A binder for this target has to satisfy a surface of mixed character. Greasy side chains and glycines offer little to hold except shape and contact, while acidic, basic and amide groups nearby want polar partners. The target is a peptidylprolyl isomerase from Dikarya, one of the enzymes that help proline-containing chains change shape. The binder is a nanobody, a single antibody domain that reaches its target mainly through three loops, CDR1, CDR2 and CDR3.

Target sequence: MRSFIPAVIISLAAFAVAKEEAPTDLHIETTFMPEDCKVKAKAGDKIKVHYTGTLFDTGVQFDSSIPRGNPLPLTLGVGQVIKGWDQGLLDMCVGEHRKLTIPAFLAYGERGAGGVIPPNAALVFTTELVSLDSKSPSSDEL

Starting nanobody sequence: QVQLVESGGGLVQPGRSLRLSCAASGYEVGDHWSAWYRQAPGKQRELVASIKYDGETIYADSVKGRFTISRDNGKNTVYLQMNSLKPEDTAVYYCNVGLGDYWGQGTQVTVSS

Folding the sequences together gives this model.
């Protein structure tokens, strides 16, 4: 009987050990979309977001709003948060969840931050838009 | 608008102490990490100390045991207590906070005999 030695396994083991490369641009993935999305976040909106932030390379968590139980309030699109958030949270529905994979240049760049984010670190955020306070446009305005 | 105002710098003799303050407005210091950086003339800005949202602290090796970062969430202020100051601690000290990567204007510390 010719049970063959794992030549197939050797073929699979011939894959180079590739380090996972950091993203070169912002990647936005919707991980949950509510059925009823009547209002989407726009630049200038006041929003509250739950989030968990991890380092792309290691998966180590550096920050989260979840243990505090209070979503982070911010004004979207005005530079109150890193560029990857200002771009990646646009058009979120209340109740939508997103995974943002943010290259370093849209986060903290070559400097890093606070000793908790290394230089040139790409970041991963899971986010939930908890609330949205948007100015309601008048139907009479052009 | 987030604003950070550093204060407490000055000219001091070696071995003395200073306490720096960073008063924040438009931002809650207790919700995120905060840090002190410094920049000496002709050098790059370097991390001095940071405090995470959970209160864990990180220090540069050059200041361990001499400097203490803390915060008062009720006053929305981050502090740097600097003891046993050395001429090598001479720099502009900057407060830096959280997700928005906000910076103050800096406060000068000069340690000289």

Residues are numbered sequentially along each chain, not by an antibody scheme. Every structure here, and every rise, fall or tie in rank, is computed, not measured in a laboratory.

In the starting model, the binder's Trp33 in CDR1 lies against the target's Tyr108, Ala113, Gly114 and Val116. In CDR3, Leu99 sits among greasy target residues and Asp101 forms a salt bridge with the target's Arg111. Each candidate below changes the working design, meaning the best-ranked one so far, and replaces it only by ranking higher.

## p.Trp33Phe with p.Asp101Leu

What happens if a smaller aromatic ring replaces Trp33 in CDR1 while a greasy side chain replaces the acid at 101 in CDR3? The candidate ranks higher and becomes the working design. Phe33 keeps Gly114 and Val116 but gives up Tyr108 and Ala113. Leu101 trades the salt bridge with Arg111 for packing on Leu72 and Gln80. The binder also shifts, bringing its Tyr27 onto Leu72 and Pro73. Nonpolar Leu101 probably suits its new greasy neighbor, but the two mutations can't be credited separately.

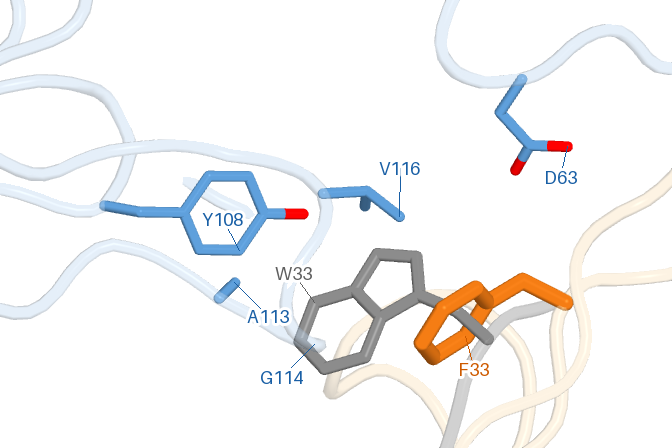
p.Trp33Phe beside the target's Asp63, Tyr108, Ala113, Gly114 and Val116, with the old side chain gray, the new one orange and target residues blue. Throughout, dashed lines are the polar contacts of just the one model drawn; only those that persist from model to model count as bonds in the text.

## p.Tyr27Ser with p.Leu101Tyr

Can CDR1 manage with a small serine at 27 if CDR3 gains a tyrosine at 101? This candidate ranks lower, so the working design stays. Tyr27 packs on Leu72 and Pro73, whereas Ser27 only grazes Pro73. Tyr101 leaves Leu72 and Gln80 for Ile82 and Tyr108, and hydrogen-bonds to the backbone of Ala107. The small serine probably covers less greasy surface, though the pair leaves each mutation's share unknown.

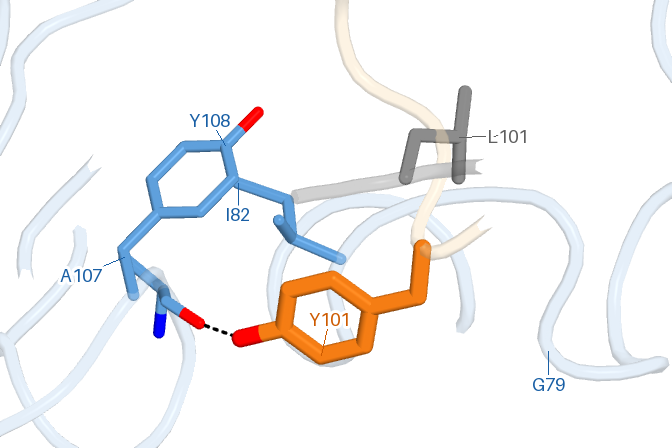
p.Leu101Tyr near the target's Gly79, Ile82, Ala107 and Tyr108, with the old binder laid onto the new pose.

## p.His32Tyr

Would a larger aromatic side chain at 32 in CDR1 find more to hold? By the model, the candidate is far less likely to bind, and His32 is kept. The histidine makes only light contact with the target's Tyr51 and Asn70, and the model can't place the tyrosine with confidence. Its greater size may be hard to accommodate, but such slight starting contacts don't explain so large a drop.

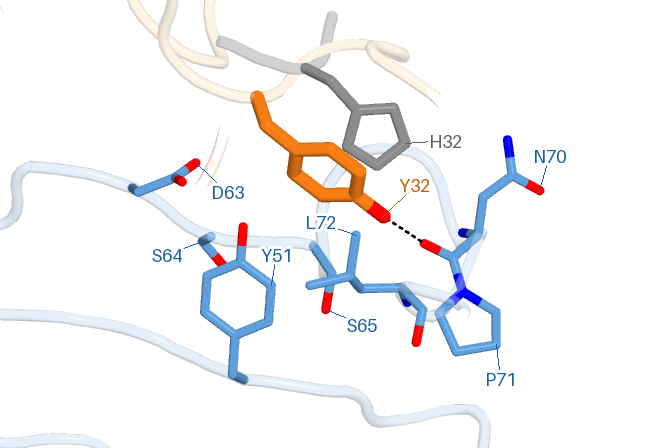
p.His32Tyr near the target's Tyr51, Asp63, Ser64, Ser65, Asn70, Pro71 and Leu72.

## p.Phe33Trp with p.Tyr102His

Does restoring tryptophan at 33 help when CDR3 also carries histidine at 102? The candidate ranks lower, and the working design is unchanged. Trp33 recovers Tyr108 and Ala113, keeps Val116 and adds Asp63, but loses Gly114. His102 still packs on Gln80 without Tyr102's hydrogen bond to the backbone of Pro73. That lost bond may contribute, yet the whole pose shifts and the two mutations remain entangled.

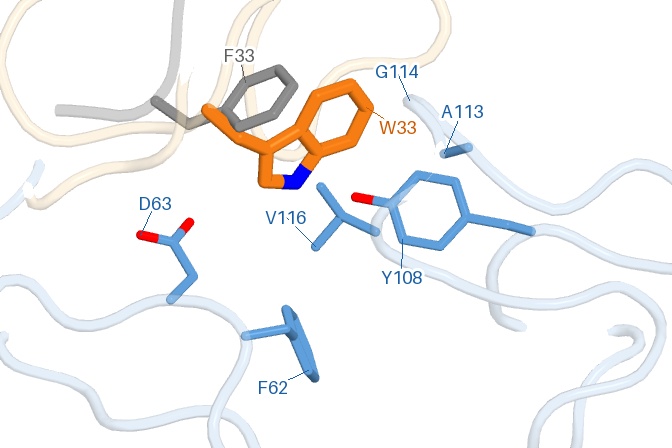
p.Phe33Trp beside the target's Phe62, Asp63, Tyr108, Ala113, Gly114 and Val116.

## p.Tyr53Gln

Can a polar but non-aromatic side chain do the work of Tyr53 in CDR2? The model says it is far less likely to, and Tyr53 stays. The tyrosine packs on the target's Gln61, Phe62 and Asp63 and hydrogen-bonds to Gln61; the glutamine has no reliable placement. Glutamine can still form hydrogen bonds, so the missing aromatic ring is the likelier loss.

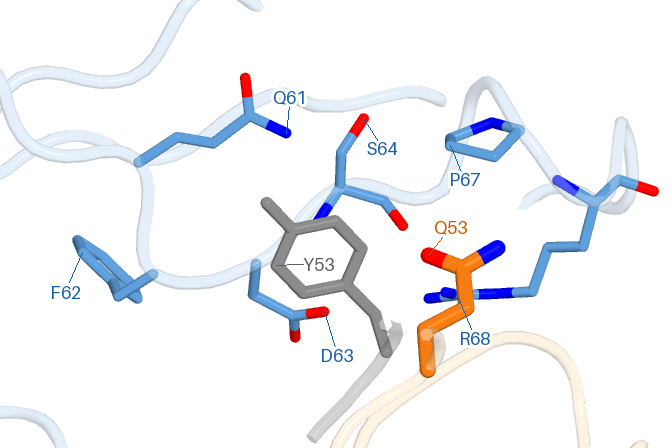
p.Tyr53Gln near the target's Gln61, Phe62, Asp63, Ser64, Pro67 and Arg68, laid onto the earlier design's pose.

## p.Tyr27Leu

Is greasiness alone enough at 27 in CDR1? This candidate ranks lower, leaving the working design in place. Tyr27 packs on Leu72 and Pro73, while the model gives no dependable position for Leu27. Leucine is nonpolar but lacks an aromatic ring, which suggests that the ring itself matters against this leucine and proline.

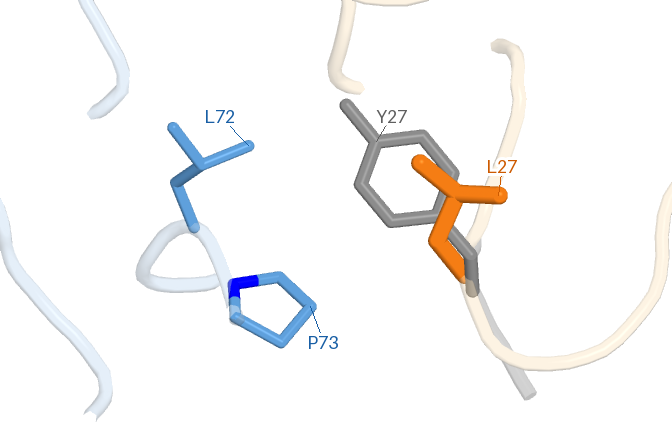
p.Tyr27Leu facing the target's Leu72 and Pro73.

## p.His32Phe

If tyrosine is replaced by phenylalanine in the test at 32, does the absence of a hydroxyl change the picture? It doesn't: this candidate also ranks far lower than the working design, which keeps His32. The light contacts with Tyr51 and Asn70 give way to an uncertain placement. Like tyrosine, phenylalanine is bulkier than histidine, so size remains a plausible, unproven reason.

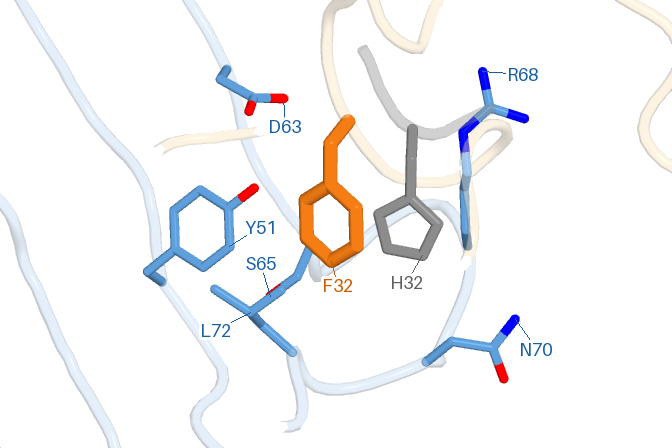
p.His32Phe near the target's Tyr51, Asp63, Ser65, Arg68, Asn70 and Leu72.

## p.Glu28Tyr with p.Ile58Gln

What if CDR1 swaps an acid for an aromatic at 28, and CDR2 swaps a greasy residue for an amide at 58? The candidate is far less likely to bind, by the model, and neither mutation is carried forward. Glu28 hydrogen-bonds to the target's Asn70, and Ile58 packs on Gly115. Neither replacement settles into a trustworthy position. Polar glutamine may suit the packing spot poorly, but the pair can't show which change costs more.

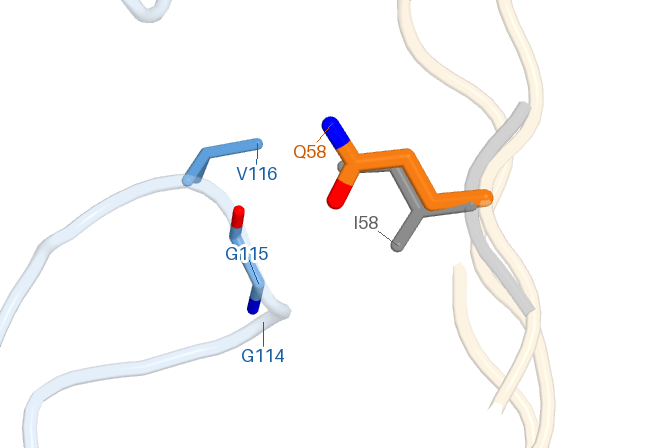
p.Ile58Gln near the target's Gly114, Gly115 and Val116, laid onto the earlier design's pose.

## p.Leu101Ile

Does it matter which greasy side chain sits at 101 in CDR3? Apparently so: this candidate ranks higher and becomes the working design. Ile101 keeps the contacts with Leu72 and Gln80 and adds Val81. The two side chains match in size and polarity, so the likely benefit is the extra nonpolar contact their different shapes allow.

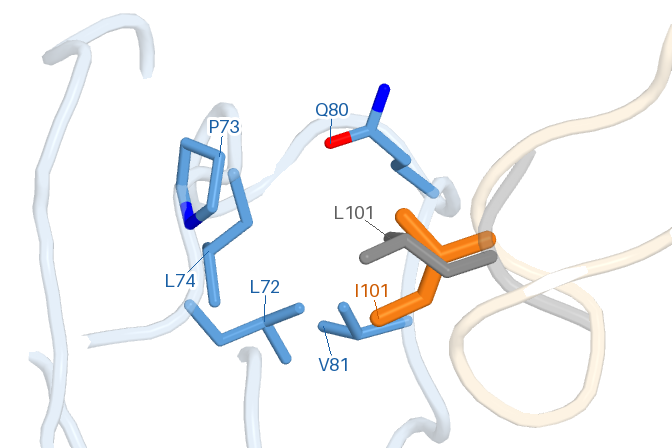
p.Leu101Ile beside the target's Leu72, Pro73, Leu74, Gln80 and Val81.

## p.Leu99Met

Could a longer, still nonpolar side chain serve at 99 in CDR3? The candidate ranks lower, so Leu99 remains. Leucine packs on Phe62, Ala113 and Val116; methionine turns to Tyr51, Trp85 and Phe125. Both keep the backbone hydrogen bond to Tyr108. One greasy set replaces another, and these contacts alone don't explain the fall.

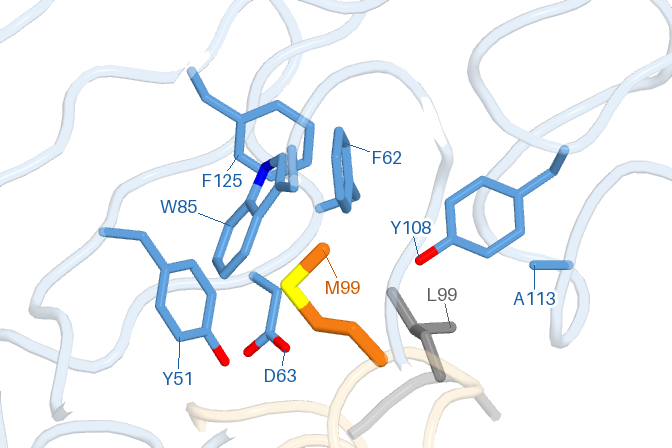
p.Leu99Met near the target's Tyr51, Phe62, Asp63, Trp85, Tyr108, Ala113 and Phe125.

## p.Tyr27Trp with p.Lys52Ser

Can a bigger aromatic at 27 pair with a short serine at 52 in CDR2? The model ranks this candidate far lower, and the working design holds. Tyr27 packs on Leu72 and Pro73. Lys52 hydrogen-bonds to the backbone of Gln61 and packs on Phe62 and Val116. Neither new side chain is placed with confidence. Serine is probably too short to replace lysine's reach, but tryptophan's part can't be separated.

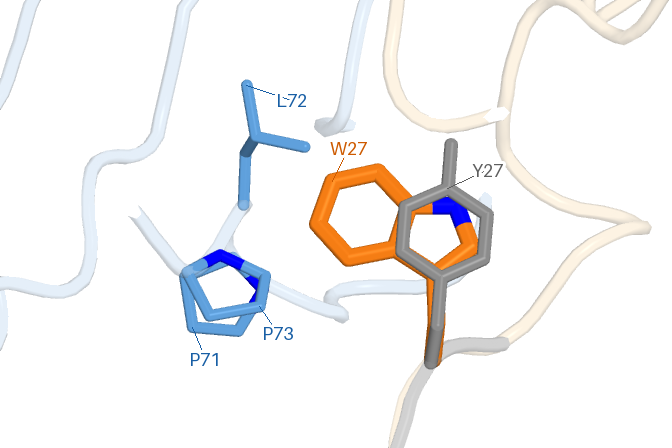
p.Tyr27Trp near the target's Pro71, Leu72 and Pro73, laid onto the earlier design's pose.

## p.Gly26Lys with p.Phe33Ser

What follows from putting a long, charged side chain at 26 and a small, polar one at 33, both in CDR1? A far lower rank, with the working design retained. Gly26 only brushes Pro73, but Phe33 packs on Gly114 and Val116 and makes a backbone hydrogen bond to Asp63. Neither replacement holds a steady contact. Losing the aromatic bulk at 33 is a likely cost, though Lys26 may share the blame.

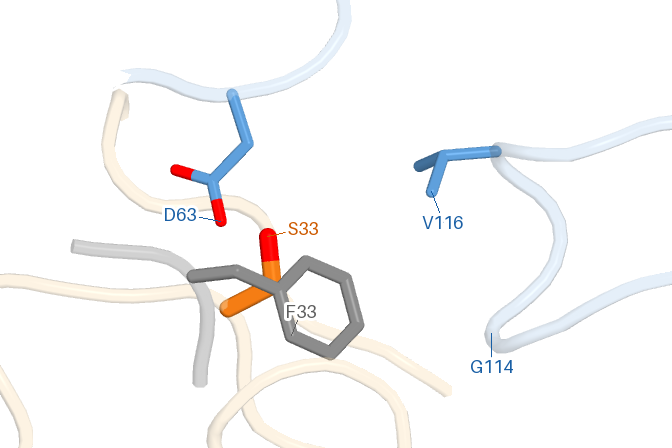
p.Phe33Ser facing the target's Asp63, Gly114 and Val116.

## p.Gly26Val

Does position 26 tolerate a modest side chain on its own? By the model, this candidate is far less likely to bind, and Gly26 stays. Val26 merely touches Gln80, and the pose shifts. Phe33 gains Asp63, Ala113 and Ile117, but Tyr27 leaves Pro73 and His32 loses Ser65 and its hydrogen bond to the backbone of Asn70. Glycine has no side chain, so the added bulk may be what disturbs the loop.

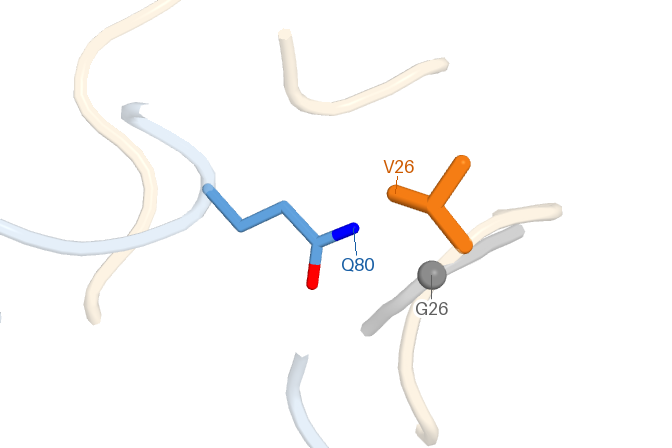
p.Gly26Val near the target's Gln80, with the old binder laid onto the new pose.

## p.Asp31Val

Can a greasy side chain replace the acid at 31 in CDR1? This candidate ranks far lower, and the working design doesn't change. Asp31 packs on the target's Arg68. Val31 packs on Leu72 instead and makes a backbone hydrogen bond to Tyr51, while the pose shifts and Tyr27 loses Pro73. The likely problem is the loss of a polar side chain beside Arg68.

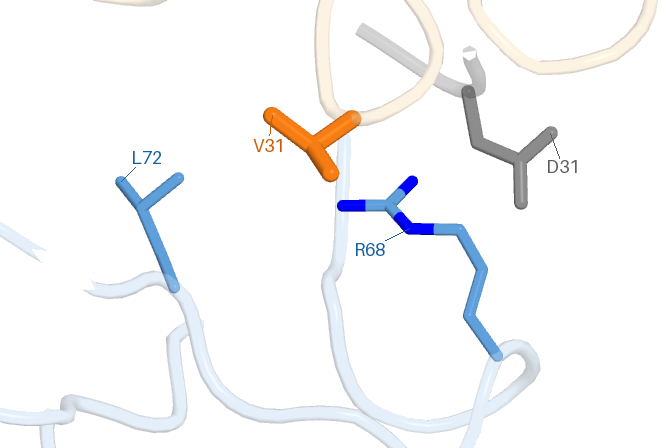
p.Asp31Val near the target's Arg68 and Leu72, with the old binder laid onto the new pose.

## p.Asp31Asn

What if 31 stays polar but gives up its charge? Now the candidate ranks higher, and Asn31 joins the working design. It lightly touches Asp63, Ser64, Ile66 and Arg68, while Glu28 loses its packing on Asn70. Asparagine keeps the polarity that valine lacks and removes a negative charge near the target's acidic Asp63, which may explain the gain.

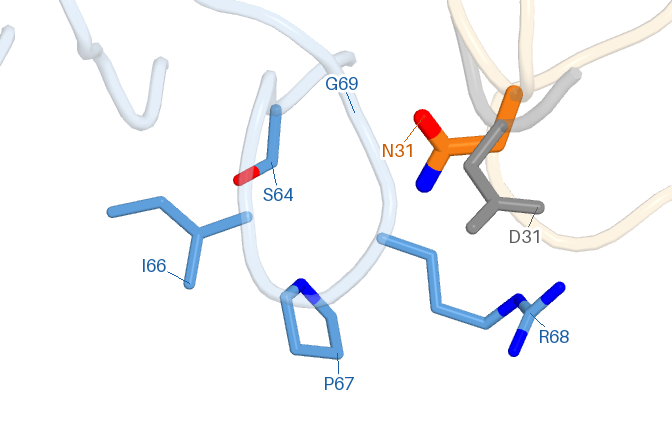
p.Asp31Asn near the target's Ser64, Ile66, Pro67, Arg68 and Gly69.

## p.Tyr53Glu

Would an acid work at 53 in CDR2? The candidate ranks far lower, and Tyr53 remains. Its packing on Gln61, Phe62 and Asp63 gives way to a side chain the model can't position reliably. Glutamate, like glutamine, lacks the aromatic ring, and its negative charge is probably unwelcome near Asp63.

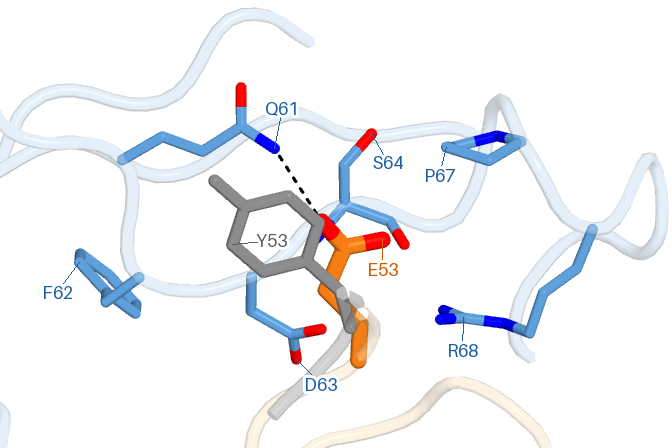
p.Tyr53Glu near the target's Gln61, Phe62, Asp63, Ser64, Pro67 and Arg68.

## p.Phe33Tyr

Can Phe33 take on a hydroxyl without trouble? The model makes this candidate far less likely to bind, so Phe33 is kept. Tyr33 still packs on Gly114 and Val116 and gains a hydrogen bond to the backbone of Gly114, but the backbone hydrogen bond to Asp63 disappears. The added polar group may fit poorly here, although the contacts don't account for the size of the drop.

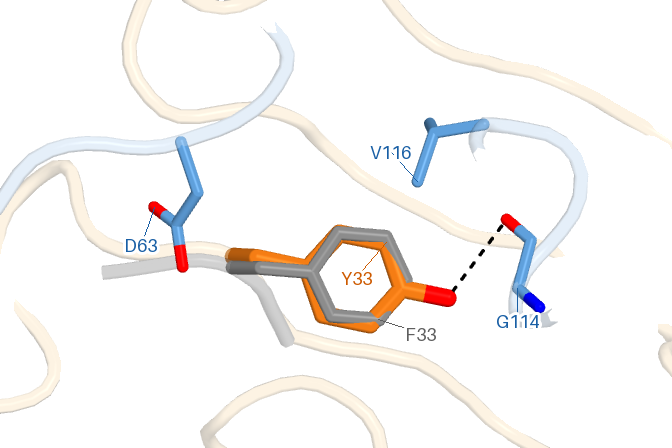
p.Phe33Tyr beside the target's Asp63, Gly114 and Val116.

## The best design and what the target wants

The overall best design carries p.Asp31Asn, p.Trp33Phe and p.Asp101Ile, and ranks far higher than the start.

Final nanobody sequence: QVQLVESGGGLVQPGRSLRLSCAASGYEVGNHFSAWYRQAPGKQRELVASIKYDGETIYADSVKGRFTISRDNGKNTVYLQMNSLKPEDTAVYYCNVGLGIYWGQGTQVTVSS

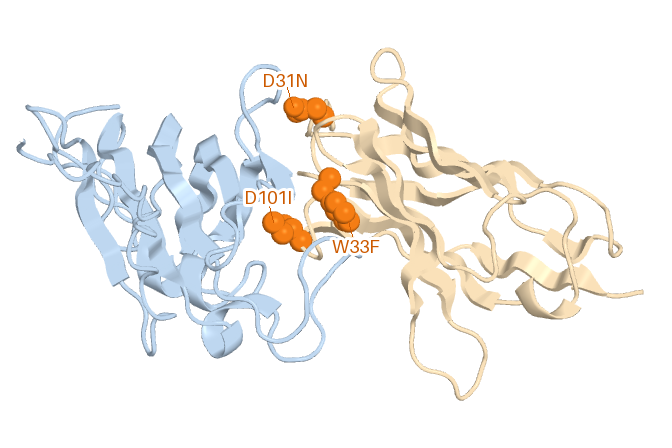
The whole final complex, with the target pale blue, the binder pale orange and the side chains that differ from the start shown as orange spheres.

The predictions favor aromatic side chains at two places: Tyr27 against Leu72 and Pro73, and Tyr53 against Gln61, Phe62 and Asp63. At 33, they favor phenylalanine against Gly114 and Val116. Tyrosine ranks far lower there on its own, while tryptophan and serine were tried only alongside other mutations.

CDR3 is predicted to want nonpolar side chains: leucine rather than methionine at 99, and isoleucine rather than leucine at 101, near Gln80 and Val81. In CDR1, position 31 favors uncharged but polar asparagine, His32 is best left alone, and Gly26 is best left without a side chain.

The model warns against valine at 31, glutamine or glutamate at 53, and larger aromatics at 32. Glu28, Lys52, Ile58 and Tyr102 all make contacts worth keeping, but their replacements were tested only in pairs, so their individual importance remains open.